Designing a minibinder against a cyanobacterial CheW-like protein

A tryptophan, with its broad aromatic ring, sits on a strand of our target, a CheW-like domain-containing protein from Cyanobacteriota. Around it lie a mix of hydrophobic and charged side chains.

The target sequence, possibly a single domain of the protein: MTNSLDSILLTTSLDSLNLKPSPPETQRRLLRFPMSHQDSALLPLEQIGEVLRVNVRDILPVPQMPGCVLGICNWRGDMLWLVDLSQLLGYLSLDQQEQLADVLVVLVVQVNEQSIGLVVSQVNDIEYHNLQHLQPAVPGVFPPKLLPFILGSLPEDQGIVLNINAISHYPLWQRHRE

The starting design, a 66-residue minibinder: SRILRIAREVYGEKSEFATRLGEMIDRMYEQNGRDPEELVRKVRKGLEPLPPEPLEELERELAELN

Predicted structure:
Amino acid sequence: MTNSLDSILLTTSLDSLNLKPSPPETQRRLLRFPMSHQDSALLPLEQIGEVLRVNVRDILPVPQMPGCVLGICNWRGDMLWLVDLSQLLGYLSLDQQEQLADVLVVLVVQVNEQSIGLVVSQVNDIEYHNLQHLQPAVPGVFPPKLLPFILGSLPEDQGIVLNINAISHYPLWQRHRE
Amino acid sequence: SRILRIAREVYGEKSEFATRLGEMIDRMYEQNGRDPEELVRKVRKGLEPLPPEPLEELERELAELN
Repeated sequence: MTNSLDSILLTTSLDSLNLKPSPPETQRRLLRFPMSHQDSALLPLEQIGEVLRVNVRDILPVPQMPGCVLGICNWRGDMLWLVDLSQLLGYLSLDQQEQLADVLVVLVVQVNEQSIGLVVSQVNDIEYHNLQHLQPAVPGVFPPKLLPFILGSLPEDQGIVLNINAISHYPLWQRHRE
Repeated sequence: SRILRIAREVYGEKSEFATRLGEMIDRMYEQNGRDPEELVRKVRKGLEPLPPEPLEELERELAELN
């Protein structure tokens, strides 16, 4: 019985998904995902080490952390911090959007040699774009918290590209005093 | 284990968080091939966002495991 390639793709590195013809050398592979019902964003594929499905029951909430910090989980014998990416970037949380399912989609990224899990409602598709065509983001169109994370905006309203390394400049793990 | 004891010192002896953290650490131990040095390193890395005073005490206790 032949196994589905879709099943294999869920358990492998995103780098192993280059079965399509290579794009022109000026284009980069980007992963699209929603931030809200209306807005989506893109991340360079090379910034994503792994895409996981994590059961909510396996997340340990940590007291006195910022609201965007969902908690920690056990990822292959490591502790992995899970962050609600929509909420981090100034959108409504996944829970407020009624998108906090029993099984969460997690993008594992490296920030300052530390792995963190960015929780999103779903992943859409891999797209090819020329990042040299990025335009500056226009203030007032996006949540103010999003602006430091924007690498640029694609032409023709094709979306924004994030620079996830900007997380290193935010006090993500500062204790929440309430 | 000693790691669970340290978690209780940071968050209180009877706290729900400390108990669940200890259970997570036990599962990590099984997954790391029962290698205490690797476990200690991973727990220290995972707890890094915690306040520095308890973390310094934890680091001293973890160093004594070797």

Every structure and outcome here comes from computer prediction, and none has been measured. Each round applies substitutions to the working design, the best so far, and is judged against it. At the outset, the model cannot place the binder on the target with confidence.

Round 1. Q31R replaces a glutamine in the binder's second helix, which has no dependable contacts yet. Which way does predicted binding move? Result: downward. The variant also lacks a reliable pose, so contacts cannot explain the decline.

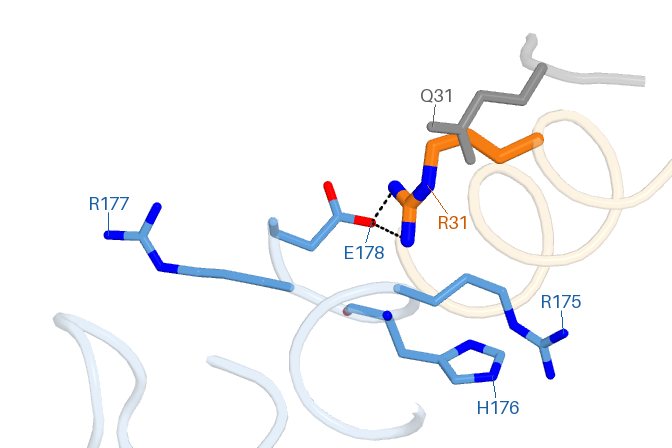
Q31R near target Arg175, His176, Arg177 and Glu178, with the old binder laid onto the new pose, the old side chain gray, the new one orange and target residues blue. Only one of the repeated predictions is pictured each time, with dashes for its possible hydrogen bonds; the description keeps to bonds found in a majority of the models.

Round 2. E38K+E48A replaces two binder glutamates, one in the third helix and one in the following loop, neither with an established partner. What does this do to predicted affinity? Result: it rises greatly, and this becomes the working design. A credible pose appears, with binder Ala48 against target His176 and binder Lys38 making no lasting contact. Shedding negative charge or trimming the loop side chain may help, but neither substitution can be credited alone.

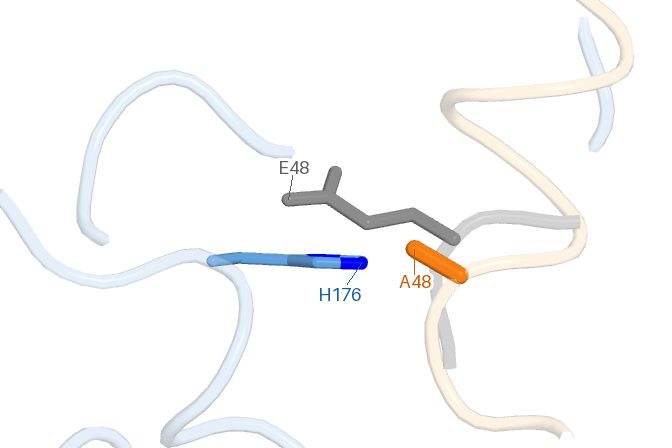
E48A beside target His176.

Round 3. V43T+L47E alters two third-helix residues of the binder that both rest on target Met79. Does modelled recognition improve? Result: no, it worsens sharply, and the pose becomes uncertain. A hydroxyl and a carboxylate probably make poor company for a greasy methionine, though their shares of the damage are unknown.

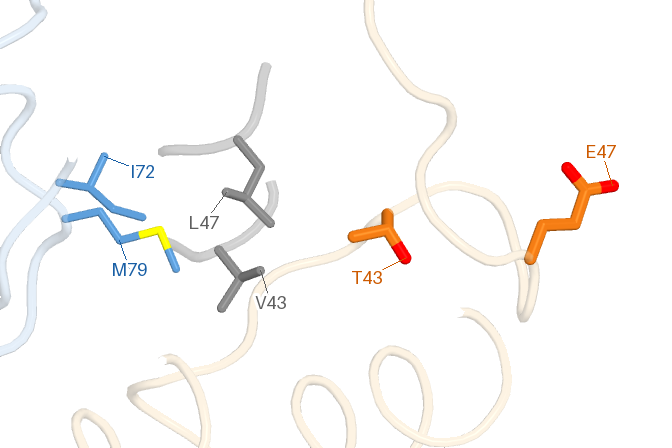
V43T+L47E laid onto the earlier pose, with target Ile72 and Met79.

Round 4. M24R+Q31D changes the second helix. Binder Met24 nestles among target Leu60, Ile72, Cys73 and Met79, while binder Gln31 hydrogen-bonds to target Asn74 and touches Gly77. Could the pair tighten the predicted hold? Result: no, it is far looser. No trustworthy pose remains. Burying arginine's charge in a hydrophobic patch is a likely cost, and the shorter aspartate may also miss glutamine's partners.

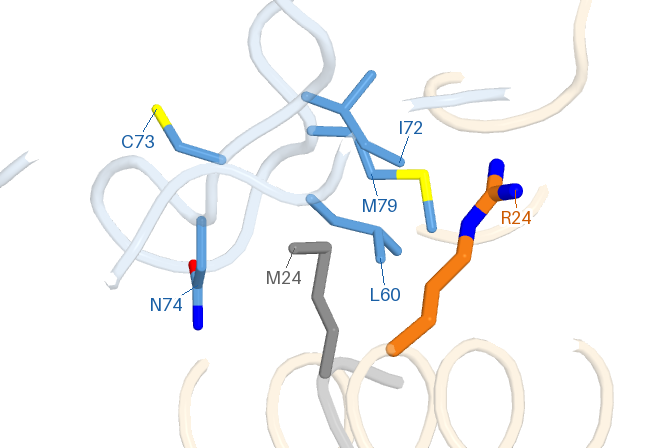
M24R laid onto the earlier pose, with target Leu60, Ile72, Cys73, Asn74 and Met79.

Round 5. A48K lengthens the binder loop residue that lies against target His176. In which direction does computed binding go? Result: steeply down, and the binder loses its defined placement. Designs with glutamate here also lack a reliable pose, suggesting that this spot prefers a small, neutral side chain to a long one of either charge.

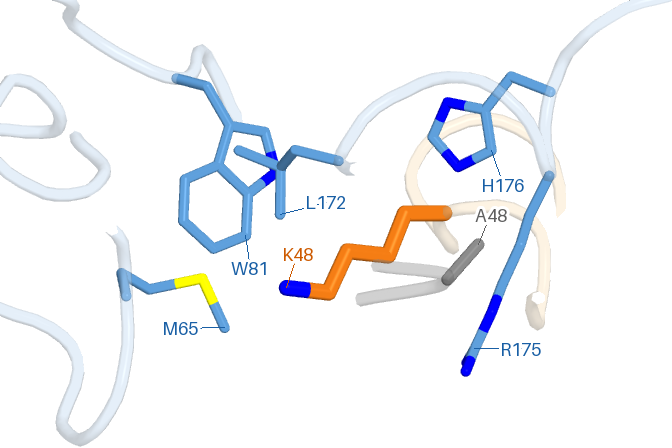
A48K laid onto the earlier pose, with target Met65, Trp81, Leu172, Arg175 and His176.

Round 6. G46E adds a side chain to the binder's third helix, where Gly46 makes a backbone hydrogen bond to target Trp81. How does predicted affinity respond? Result: it falls a long way. The model no longer settles on a pose. Glycine probably lets the helix approach the tryptophan closely, leaving little room for glutamate.

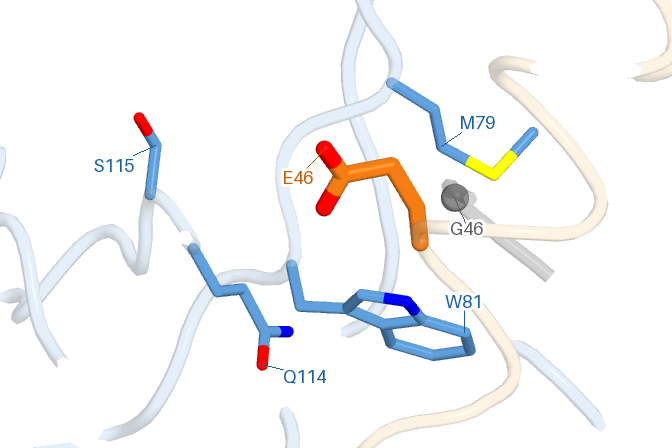
G46E with target Met79, Trp81, Gln114 and Ser115.

Round 7. P51Y replaces a binder loop proline that only grazes target Arg175. Is the target recognized better in the model? Result: yes, recognition improves, and Tyr51 joins the working design. The tyrosine brushes target Arg175 and His176. Its larger ring or a freer backbone may help, but such light contacts do not establish a cause.

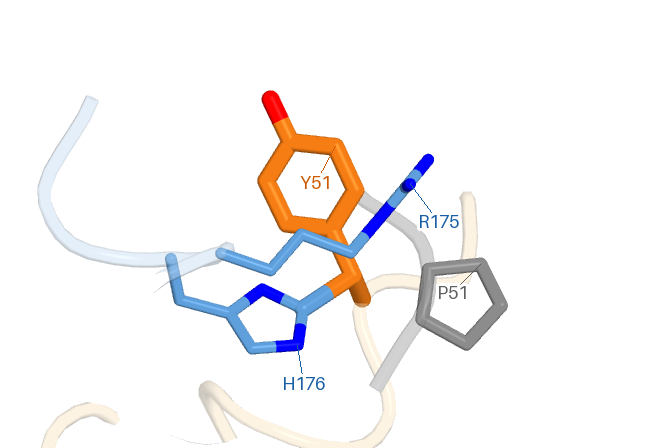
P51Y beside target Arg175 and His176.

Round 8. E61R reverses a charge in the binder's fourth helix, at a position with no persistent target contact. Might the modelled hold be tighter? Result: yes, it tightens, and Arg61 is carried forward. The arginine also stays clear of the target, so contacts offer no explanation. Overall charge or helix stability could be involved.

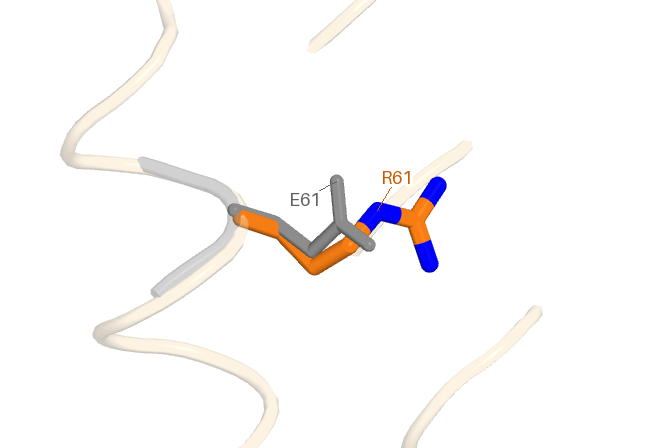
E61R, with no target residue close enough to be drawn.

Round 9. M28N shortens a second-helix methionine of the binder that lies across target Gly77, Asp78 and Met79. Does predicted binding go up or down? Result: far down. Binder Asn28 hydrogen-bonds to the backbone of target Gly77 but gives up the broader packing. One polar link apparently cannot replace methionine's long nonpolar surface.

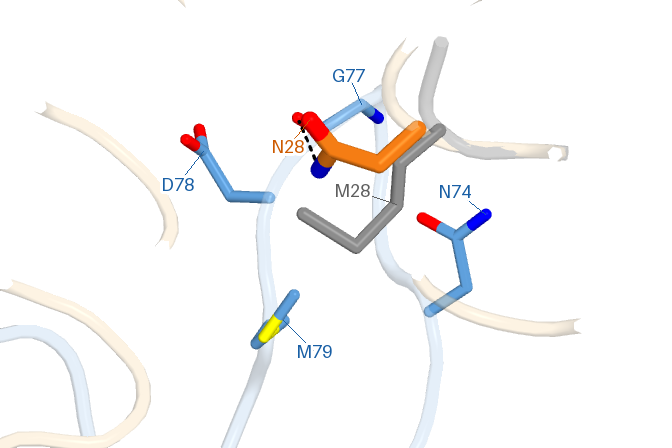
M28N with target Asn74, Gly77, Asp78 and Met79.

Round 10. R20K+N32M alters two hydrogen bonders in the second helix. Binder Arg20 bonds to the backbone of target Arg57 and Ile59 and leans on Leu60, while binder Asn32 bonds to the backbone of target Gly77. What happens to computed affinity? Result: it drops. Binder Lys20 and Met32 still touch target Leu60 and Gly77, respectively, but without those bonds. Binder Met28 also loses its packing on target Asp78, and binder Gln31 on target Gly77. The missing bonds plausibly contribute, though the two substitutions cannot be separated.

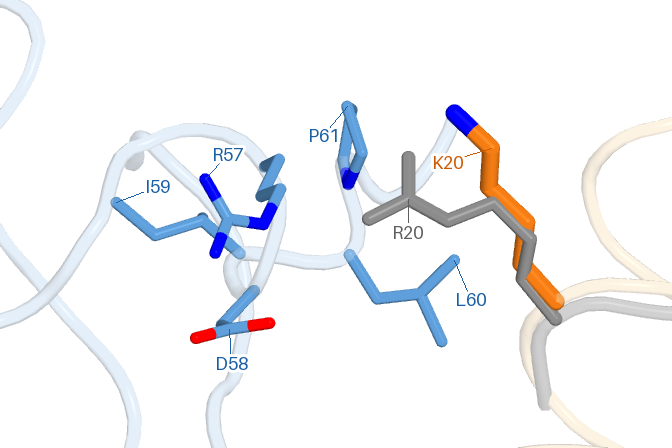
R20K with target Arg57, Asp58, Ile59, Leu60 and Pro61.

Round 11. R20Y changes the same binder arginine alone, with its two backbone partners and its contact with target Leu60. Does an aromatic ring improve predicted recognition? Result: no, recognition worsens. Binder Tyr20 keeps only the Leu60 contact. This suggests that arginine's guanidinium group, which can donate several hydrogen bonds at once, supplies something packing alone does not.

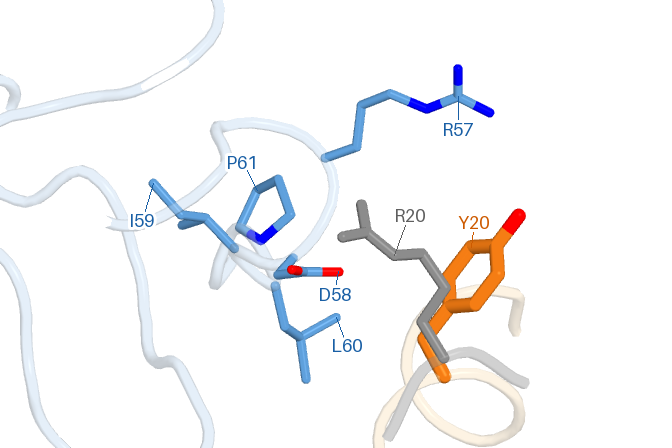
R20Y with target Arg57, Asp58, Ile59, Leu60 and Pro61.

Round 12. P49L replaces the binder loop proline that sits against target Trp81. Could leucine give a firmer predicted grip? Result: no, a much looser one. Yet binder Leu49 touches target Met65, Trp81 and Trp173 and makes a backbone hydrogen bond to His176, while binder Tyr51 gains contact with target Gln64. These additions do not explain the loss. Perhaps proline's rigid ring holds the loop in a useful shape.

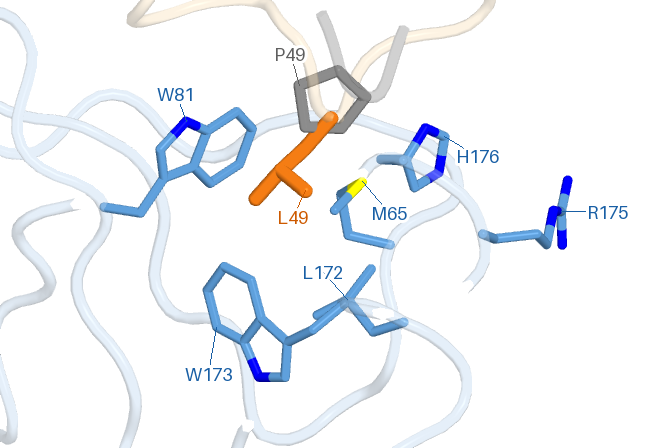
P49L with target Met65, Trp81, Leu172, Trp173, Arg175 and His176.

Round 13. G46K+P52Q changes the binder glycine that hydrogen-bonds to target Trp81, along with a fourth-helix proline that has no regular partner. Which way does modelled binding shift? Result: strongly downward, leaving no dependable pose. Gln52 may contribute, but the outcome echoes round 6 and fits a shortage of space at binder position 46, whatever the charge.

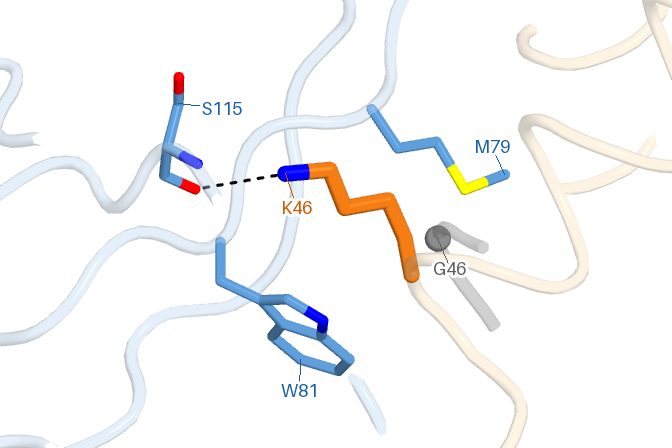
G46K with target Met79, Trp81 and Ser115.

Round 14. K42M replaces a third-helix lysine of the binder that both packs against target Asp78 and forms a salt bridge with it. What does this do to expected affinity? Result: it stays about the same, and the working design keeps Lys42. Binder Met42 preserves the packing without the bridge, while binder Met28 loses touch with target Asp78. The bridge seems dispensable, perhaps because water competes for both charges.

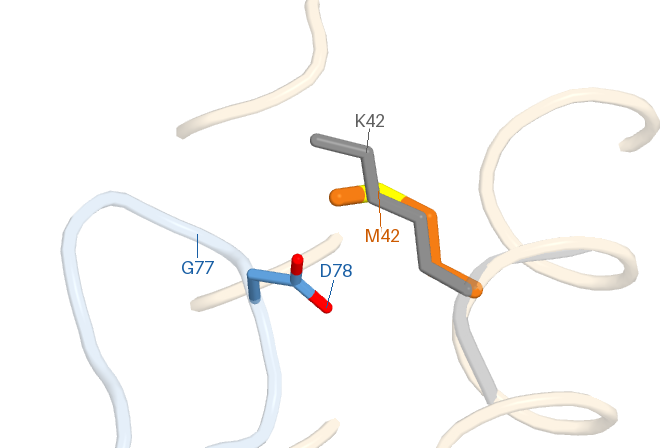
K42M with target Gly77 and Asp78.

Round 15. R20A+P49N removes the binder arginine that bonds to the backbone of target Arg57 and Ile59, and the proline resting on target Trp81. Does computed recognition benefit? Result: no, it declines. Binder Ala20 retains only the contact with target Leu60, and binder Asn49 touches target Trp173 instead of Trp81. Either change could be responsible, given the earlier rounds at both positions.

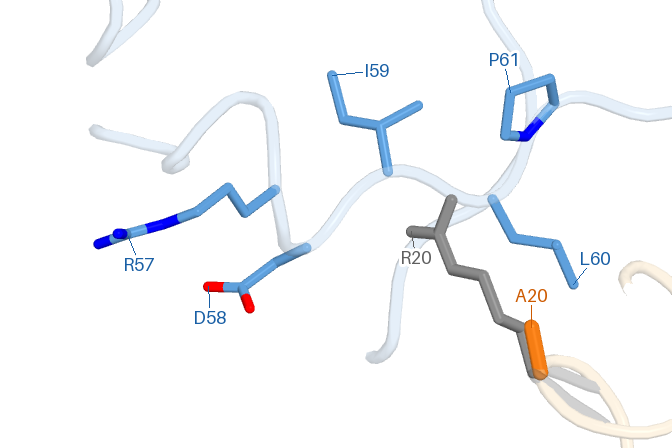
R20A with target Arg57, Asp58, Ile59, Leu60 and Pro61.

Round 16. R20M+K42E again replaces the binder's backbone-bonding arginine, and reverses the charge of the lysine paired with target Asp78. Could the predicted hold tighten? Result: no, it loosens greatly. Binder Met20 touches target Leu60 and Pro61 without the hydrogen bonds, and binder Glu42 puts a negative charge near target Asp78. Repulsion probably compounds the lost bonds, although Glu42 is never tried alone.

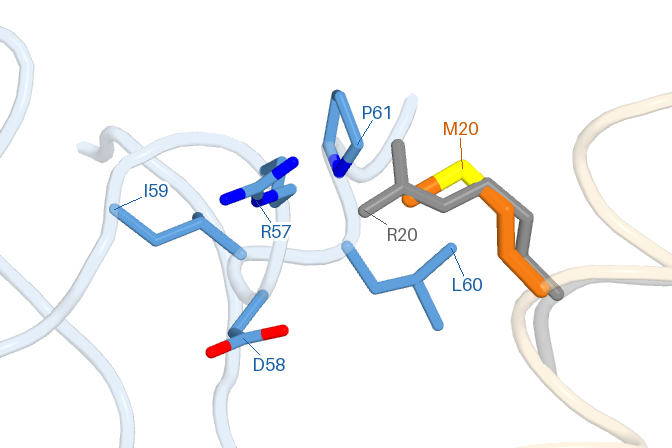
R20M with target Arg57, Asp58, Ile59, Leu60 and Pro61.

The best design overall comes from round 8 and carries E38K+E48A+P51Y+E61R. It is predicted to bind far better than the start, with a confidently modelled interface in which binder Tyr51 hydrogen-bonds to target Gln64.

The final sequence: SRILRIAREVYGEKSEFATRLGEMIDRMYEQNGRDPEKLVRKVRKGLAPLYPEPLEELERRLAELN

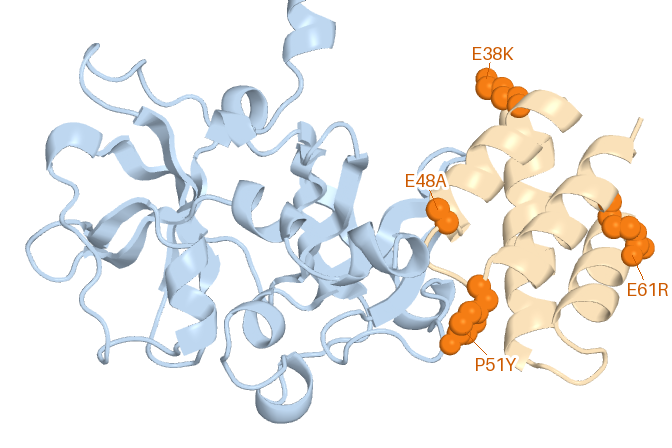
The whole final complex, with the target pale blue, the binder pale orange and side chains that differ from the start as orange spheres.

What does this target want from a binder? The predictions favor a hydrophobic core: binder Met24, Met28 and Leu47 around target Met79, supported by Phe17, Leu21 and Ile25, which are never varied, on the surface spanning target Leu60 to Met79. At its edges, they favor hydrogen-bond donors, with binder Arg20 reaching the backbone of target Arg57 and Ile59, and binder Gln31 and Asn32 meeting target Asn74 and Gly77.

Near target Trp81, the predictions favor a compact binder segment of Gly46, Ala48 and Pro49, followed by Tyr51. Binder position 42, facing target Asp78, accepts lysine or methionine, and the preferred design has positive charges at 38 and 61, away from direct contact. The predictions argue against polar or charged groups in the core, long side chains at binder positions 46 and 48, replacing Arg20 or Pro49, and probably an acid beside target Asp78.